User: A tryptophan is the only aromatic residue in a site otherwise rich in prolines and valines. The target is a BclA C-terminal domain-containing protein from Oscillospiraceae, possibly just one domain of it, and the binder is a helical minibinder of 63 residues.

Target: MMIDASLGRASCCGSCGGMQPCPPFPPPFPPQPFPPIPVPQQEPDSIQLRLAAAQTALANGAAIPFASAVRQIGNGLRYDAGSGAVTVQEPGVYAFSWQVLVQAPAEDTAAPVIALQSLDGQTVLGYSGIPAAAAANGALVSGTAVAPLPAGTAWVLVNASGAPLDIPAAGTAPAVFAGNMTVTEVPVR

Starting binder: RRTLYDYLAENYDFTREEFNEFIEEFEKEHAGNIGFYGDAEDLIEYMEEQFEEFLRRRRRRRQ

Structure prediction before any mutation:
């Protein structure tokens, strides 16, 4: 007599020659077809730059010297403070947005213009500007651009006014940024 | 949300090197005019069309 507490084992049917028809399941649990791995494997890259210090007589063609990244997601964008450039580490479509407080020196009649351009100056992605009279006491210049950009390319925001440009301190209570730029890899639906 | 690369990878068979070359060629072809295509959705749609043509050209050269 088996004490084999096979009771719990369903061994099963009483007189089947010792076998149980409980066919085992199946193989397979294998696999259901594994669902495809979820597609988004990384978020779009982004970086935000802030200008911490006022600038006096920033030369025409000079890069706006953002201090460092305030915030960064991913490694597809890198800022170099020495050149003032954002380097694209991974090719893609990128959106730029900038806001810069500008003031023209009192005797200067040149209208402030800010350009987003390649580091070598050969490609301009966008301009923004205001009339000279609007900048006499300080005004915000804003701009945006969207472009497909290859890896290894570098982009700067520069004074493109044709004359020196002041970037005054924006305020101290609360402290307000004199300049800001974000670069974000465009998400696709 | 996803990037252009990830979107294309769902719909086409290509290598990352091929994508890099596509972006480089696209930028050169449109030098100076890239940031002016209406909204980003229109640009992405146009780029997908150009990517299909790009892949066709590369497949022909390999044959």
């Amino acid at each position: 007599m088996m004490i084999d507490a096979s009771l719990g084992r369903a061994s099963c049917c009483g007189s089947c020659g010792g076998m149980q028809p409980c066919p085992p399941f199946p193989p397979p649990f294998p696999p259901q077809p594994f669902p495809p791995i979820p597609v988004p494997q990384q978020e779009p890259d982004s970086i935000q730059l802030r200008l911490a210090a006022a600038q006096t007589a920033l030369a025409n063609g000079a890069a706006i010297p953002f201090a460092s990244a305030v915030r960064q997601i991913g490694n597809g964008l890198r800022y170099d403070a020495g050149s003032g450039a954002v380097t694209v580490q991974e090719p893609g479509v990128y959106a730029f947005s900038w806001q810069v407080l500008v003031q023209a020196p009192a005797e200067d009649t040149a209208a402030p213009v800010i350009a987003l351009q390649s580091l070598d100056g050969q490609t301009v992605l966008g301009y923004s500007g205001i009339p000279a009279a609007a900048a006499a006491n300080g005004a915000l210049v804003s701009g945006t651009a969207v472009a497909p950009l290859p890896a290894g390319t570098a982009w700067v925001l520069v004074n493109a006014s044709g004359a020196p440009l002041d970037i005054p301190a924006a305020g101290t209570a609360p402290a307000v940024f004199a300049g800001n730029m974000t670069v974000t890899e465009v998400p696709v639906r | 949300r996803r990037t252009l690369y990830d979107y294309l990878a769902e719909n086409y068979d290509f290598t990352r090197e091929e994508f890099n070359e596509f972006i480089e060629e696209f930028e050169k072809e449109h030098a100076g005019n890239i940031g002016f295509y209406g909204d980003a959705e229109d640009l992405i749609e146009y780029m997908e069309e150009q990517f299909e043509e790009f892949l066709r050209r590369r497949r022909r050269r390999r044959q």

How should I read the comparisons?

Advisor: Every structure and every effect on binding here is a model's presumably reasonable guess, not a measurement. Each design makes replacements in the template, the best binder so far, and is compared with it.

User: If we swap in G32->N, does the binder hold onto the target any differently?

Advisor: Not really; the prediction is about the same. This binder loop position makes no steady target contact as glycine or asparagine. Elsewhere, binder D6 picks up target Q41 while binder N20 lets go of target P91. The template stays.

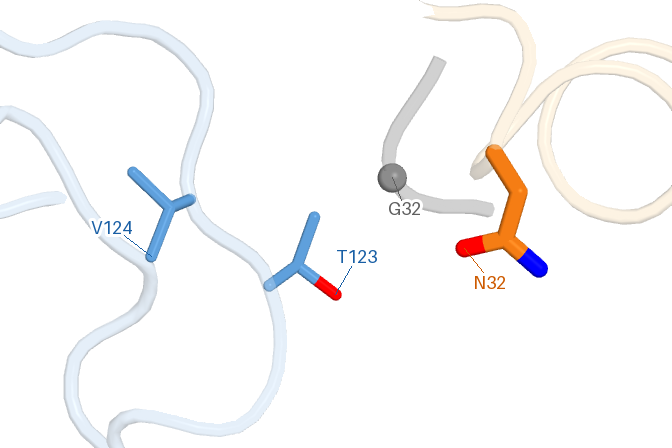
G32->N near target T123 and V124, with the old side chain gray, the new one orange and target residues blue. These views use one predicted model apiece and draw its polar contacts as dashes; the text goes by what most predictions agree on, which may be fewer bonds.

User: Does E27->K do anything to binding?

Advisor: Yes, it is predicted to weaken it. In the binder's second helix, E27 rests on target P150. Lysine also reaches target L149 and W155, but a positive charge may suit this nonpolar patch poorly despite the extra contact.

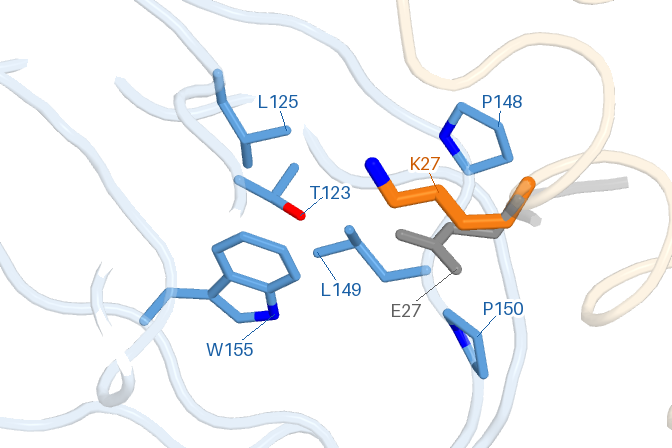
E27->K with target L149, P150 and W155.

User: True or false: compared with the template, L4->D + D6->F changes binding very little.

Advisor: False; predicted binding deteriorates sharply. In the binder's first helix, L4 grazes target V93 and V188, and D6 grazes target Q42. The new design has no reliable placement on the target. A charge beside two valines could be costly, though either replacement may be responsible.

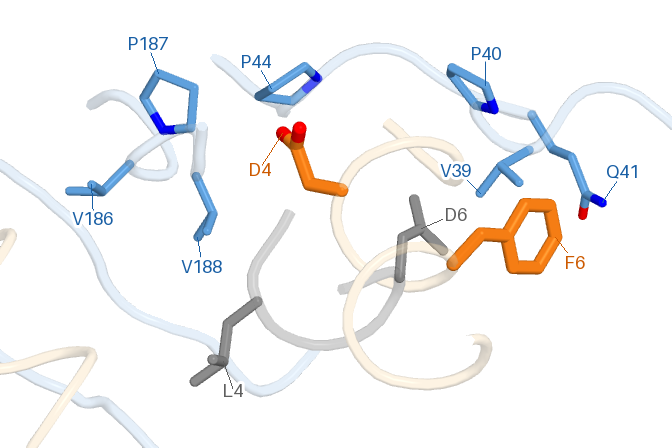
L4->D + D6->F laid onto the template's pose, near target Q41, P44 and V188.

User: With F19->H + I44->L, is the hold any different?

Advisor: Yes, the model expects a far weaker hold. Binder F19, in the second helix, lies against target P91, and I44, in the third, against target V93 and V188. Histidine is more polar and leucine branches differently, so either could disturb this packing, but the resulting pose is too uncertain to tell.

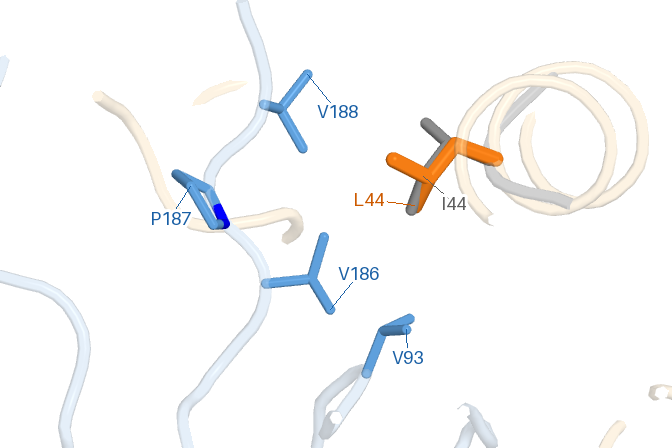
I44->L laid onto the template's pose, with target V93 and V188.

User: Does F19->M + I44->N affect binding at all?

Advisor: Yes, it weakens predicted binding greatly, and no dependable pose emerges. Methionine keeps binder position 19 nonpolar, whereas asparagine puts an amide where isoleucine meets target V93 and V188. That makes I44->N the likelier culprit on chemical grounds.

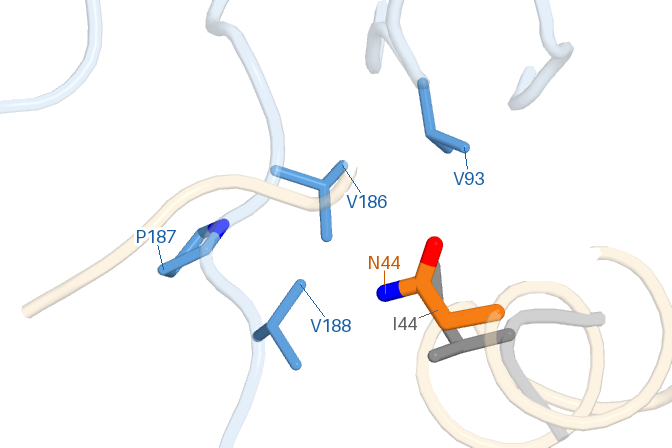
I44->N with target V93 and V188.

User: True or false: F19->V makes little difference.

Advisor: False; computed binding falls steeply and the pose becomes uncertain. This single replacement shows that binder position 19 matters. Valine is nonpolar but short and poorly suited to helices, so it may fail to cover target P91 or to support the binder's fold.

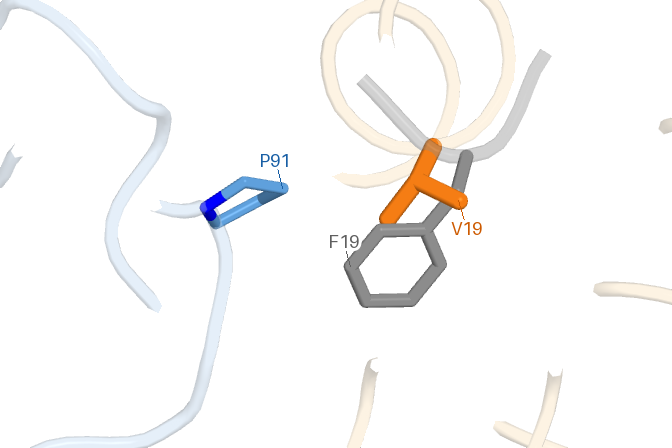
F19->V with target P91.

User: If we swap in Y7->W + L43->I, does the hold change?

Advisor: Yes, it is predicted to be much weaker. Binder Y7, in the first helix, leans on target V188, while L43, in the third, brushes target V93, V146 and P148. Both replacements keep similar chemistry, so shape may be the problem, but there is no trustworthy pose to check.

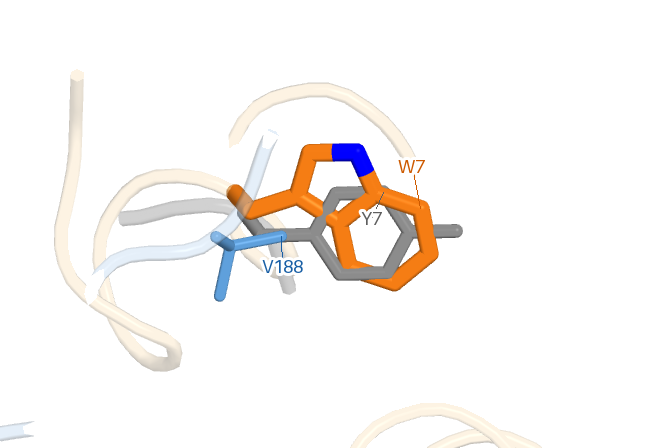
Y7->W with target V188.

User: Does R1->L + I23->K do anything to binding?

Advisor: Yes, the model expects a large loss and cannot place the binder with confidence. Binder R1 touches target P187, while I23, in the second helix, nestles among target P91, P148, L149 and P150. Burying a charge there is probably expensive, although the two replacements cannot be separated.

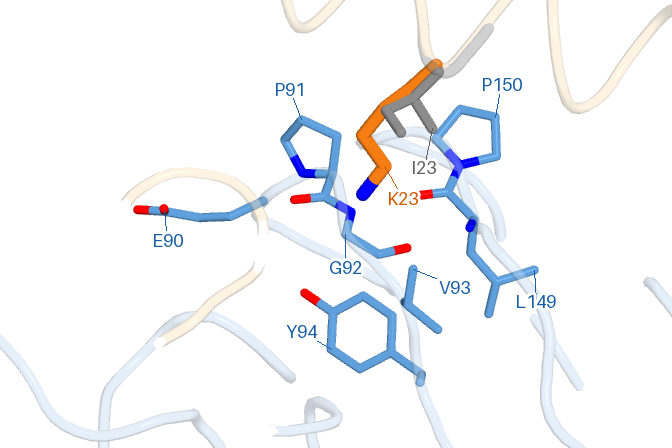
I23->K laid onto the template's pose, with target P91, L149 and P150.

User: True or false: L4->M + L43->Q leaves binding nearly unchanged.

Advisor: False; predicted binding deteriorates badly, with no clear pose. Both binder leucines only skim the target, around V93, so their contacts hardly explain so large a drop. They may help hold the binder's helices together, a job polar glutamine would do poorly.

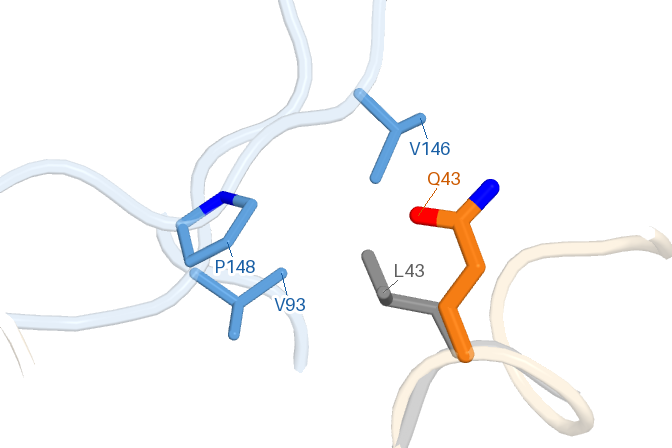
L43->Q laid onto the template's pose, with target V93, V146 and P148.

User: With R2->W, does the binder hold on any differently?

Advisor: Yes, it is predicted to hold less well. Binder R2, in the opening loop, packs against target V188, shares a backbone hydrogen bond with it, and bonds to the backbone of target R189. Tryptophan removes a like charge near R189, yet the pose becomes unreliable, perhaps because the bulky ring disturbs that backbone pairing.

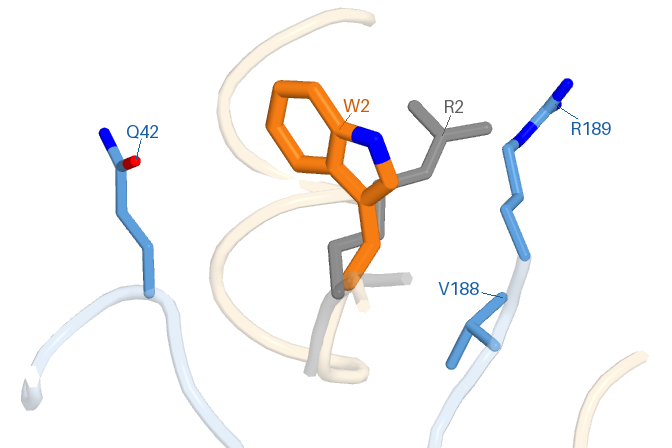
R2->W with target Q42, V188 and R189.

User: Does L4->F + M47->W affect binding?

Advisor: Yes, computed binding is far weaker and the placement is doubtful. Binder M47, in the third helix, fits against target V93 and P148, and L4 also lies near V93. Two large rings may overcrowd that area.

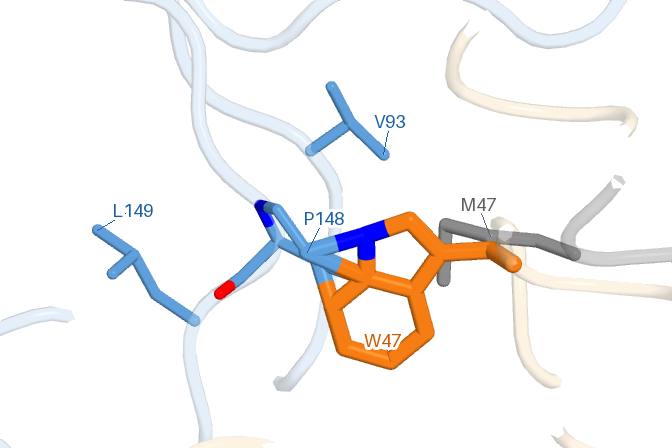
M47->W with target V93, P148 and L149.

User: True or false: L4->V + N20->M changes binding very little.

Advisor: False; predicted binding declines, without a convincing pose. Binder L4's light contact with target V93 and V188 and binder N20's contact with target P91 do not reveal why. Every design replacing L4 so far fares worse, but always alongside another replacement.

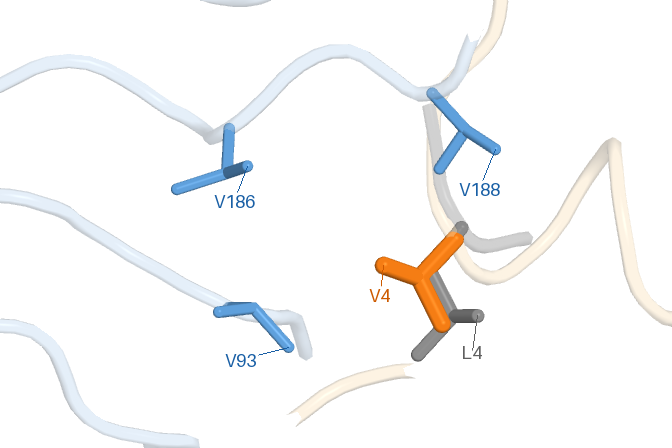
L4->V with target V93, V186 and V188.

User: If we swap in F19->M + I34->P, is the hold different?

Advisor: Not really; it is modelled as about the same, so the template stays. Binder M19 still covers target P91, suggesting that a long nonpolar chain can stand in for the ring and that I44->N drives the earlier loss. Proline at binder loop position 34 gives up isoleucine's contact with target A147, while binder N20 shifts from target P91 to P150 and A151.

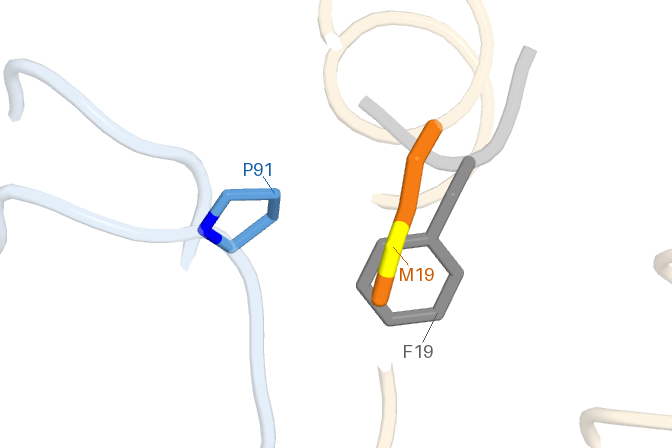
F19->M with target P91.

User: Does E27->L do anything to binding?

Advisor: Yes, it is predicted to strengthen it greatly, and this design becomes the template. Leucine keeps glutamate's contact with target P150 and adds target W155. Lysine reaches W155 too, so the benefit probably comes from covering the patch with an uncharged, nonpolar side chain. Binder R16 also gains a hydrogen bond to the backbone of target Q89.

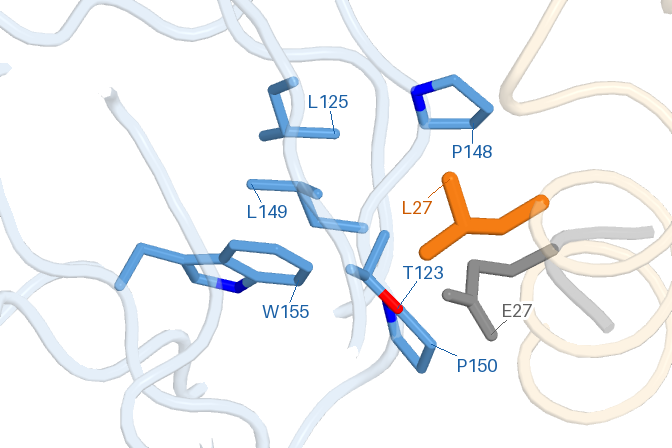
E27->L with target P150 and W155.

User: True or false: against this template, F19->M + M47->I changes little.

Advisor: False; predicted binding deteriorates. Binder M19 keeps target P91, but I47 touches only target P148, where methionine also reaches V93. Since F19->M appears tolerated in an earlier pairing, the shorter reach of isoleucine is the likelier cause.

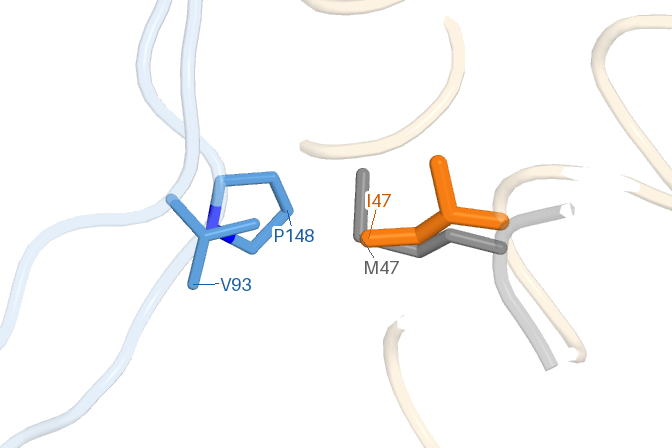
M47->I with target V93 and P148.

User: With Y5->R + E41->Q, does the binder hold on any differently?

Advisor: Yes, it is predicted to hold better, and this design becomes the template. In the binder's first helix, Y5 has no steady target contact, whereas R5 forms a salt bridge with target E90. In the third helix, Q41 trades glutamate's salt bridge with target R189 for hydrogen bonds to the backbone of target P187 and R189, and packs against V188 and R189. An amide can donate hydrogen bonds, which a charged carboxylate cannot. Either replacement, or both, may supply the gain.

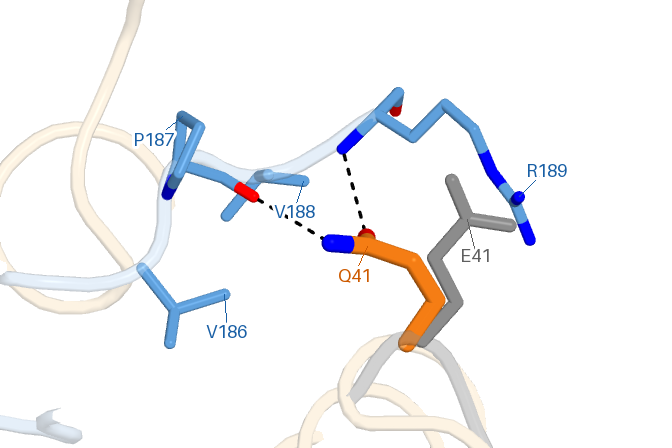
E41->Q with target P187, V188 and R189.

User: Does R2->K + I23->V affect binding at all?

Advisor: Not really, the prediction is neutral and the template stays. Binder K2 keeps the backbone hydrogen bond with target V188. Binder V23 loses target G92 but still meets P91, P148, L149 and P150, so a slightly smaller nonpolar side chain seems adequate.

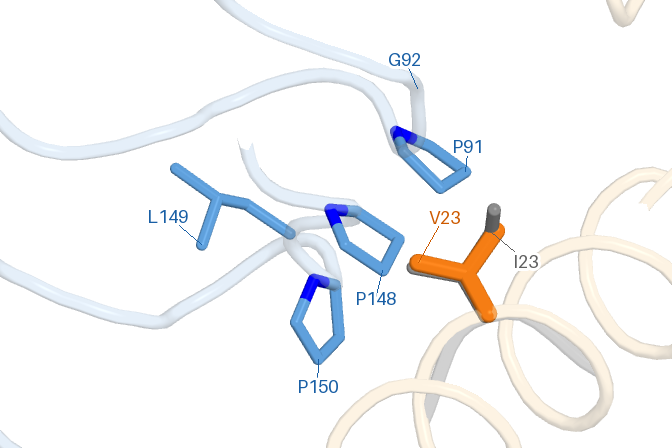
I23->V with target P91, G92, P148, L149 and P150.

User: True or false: L27->A + Q41->E changes binding very little.

Advisor: False; computed binding deteriorates. Binder A27 touches target P148 and P150 but falls short of W155. Binder E41 loses glutamine's backbone hydrogen bonds and makes no steady target contact. Both losses plausibly contribute.

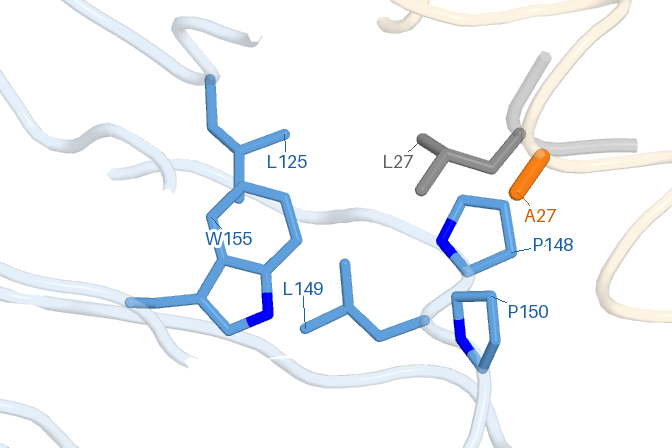
L27->A with target P148, P150 and W155.

User: Which design is best overall?

Advisor: The one carrying Y5->R + E27->L + E41->Q. It is predicted to bind far better than the start, with a confidently modelled interface.

Final binder: RRTLRDYLAENYDFTREEFNEFIEEFLKEHAGNIGFYGDAQDLIEYMEEQFEEFLRRRRRRRQ

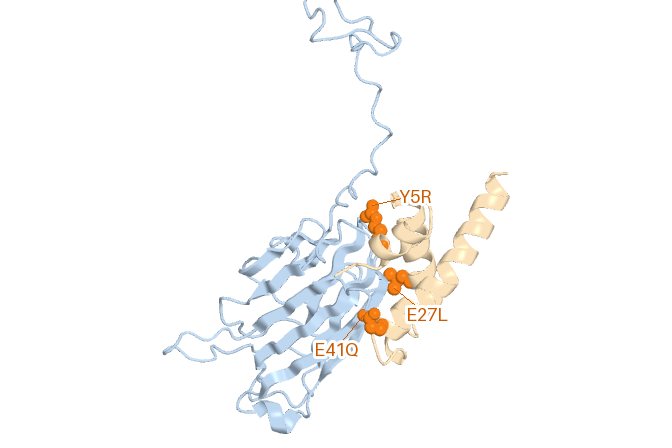
The final complex, with the target pale blue, the binder pale orange and side chains that differ from the start as orange spheres.

User: What does this target want from a binder?

Advisor: The predictions favor nonpolar cover for the target's prolines and valines. At binder position 27 they favor leucine, reaching target P150 and W155. Position 23 takes isoleucine or valine among target P91, P148 and P150, and position 19 takes phenylalanine or apparently methionine over P91. Binder I44 and M47 are best kept against target V93, and Y7 against V188.

Around this center, they favor polar partners: binder R5 and R16 for target E90, binder Q41 for the backbone of target P187 and R189, and arginine or lysine at binder position 2, pairing backbone to backbone with target V188.

They disfavor charge at binder position 27, valine at 19 and tryptophan at 2. Less certainly, because the evidence comes from paired replacements, they argue against charged or polar side chains at 23 and 44, bulkier or shorter ones at 47, and replacing binder L4 or L43.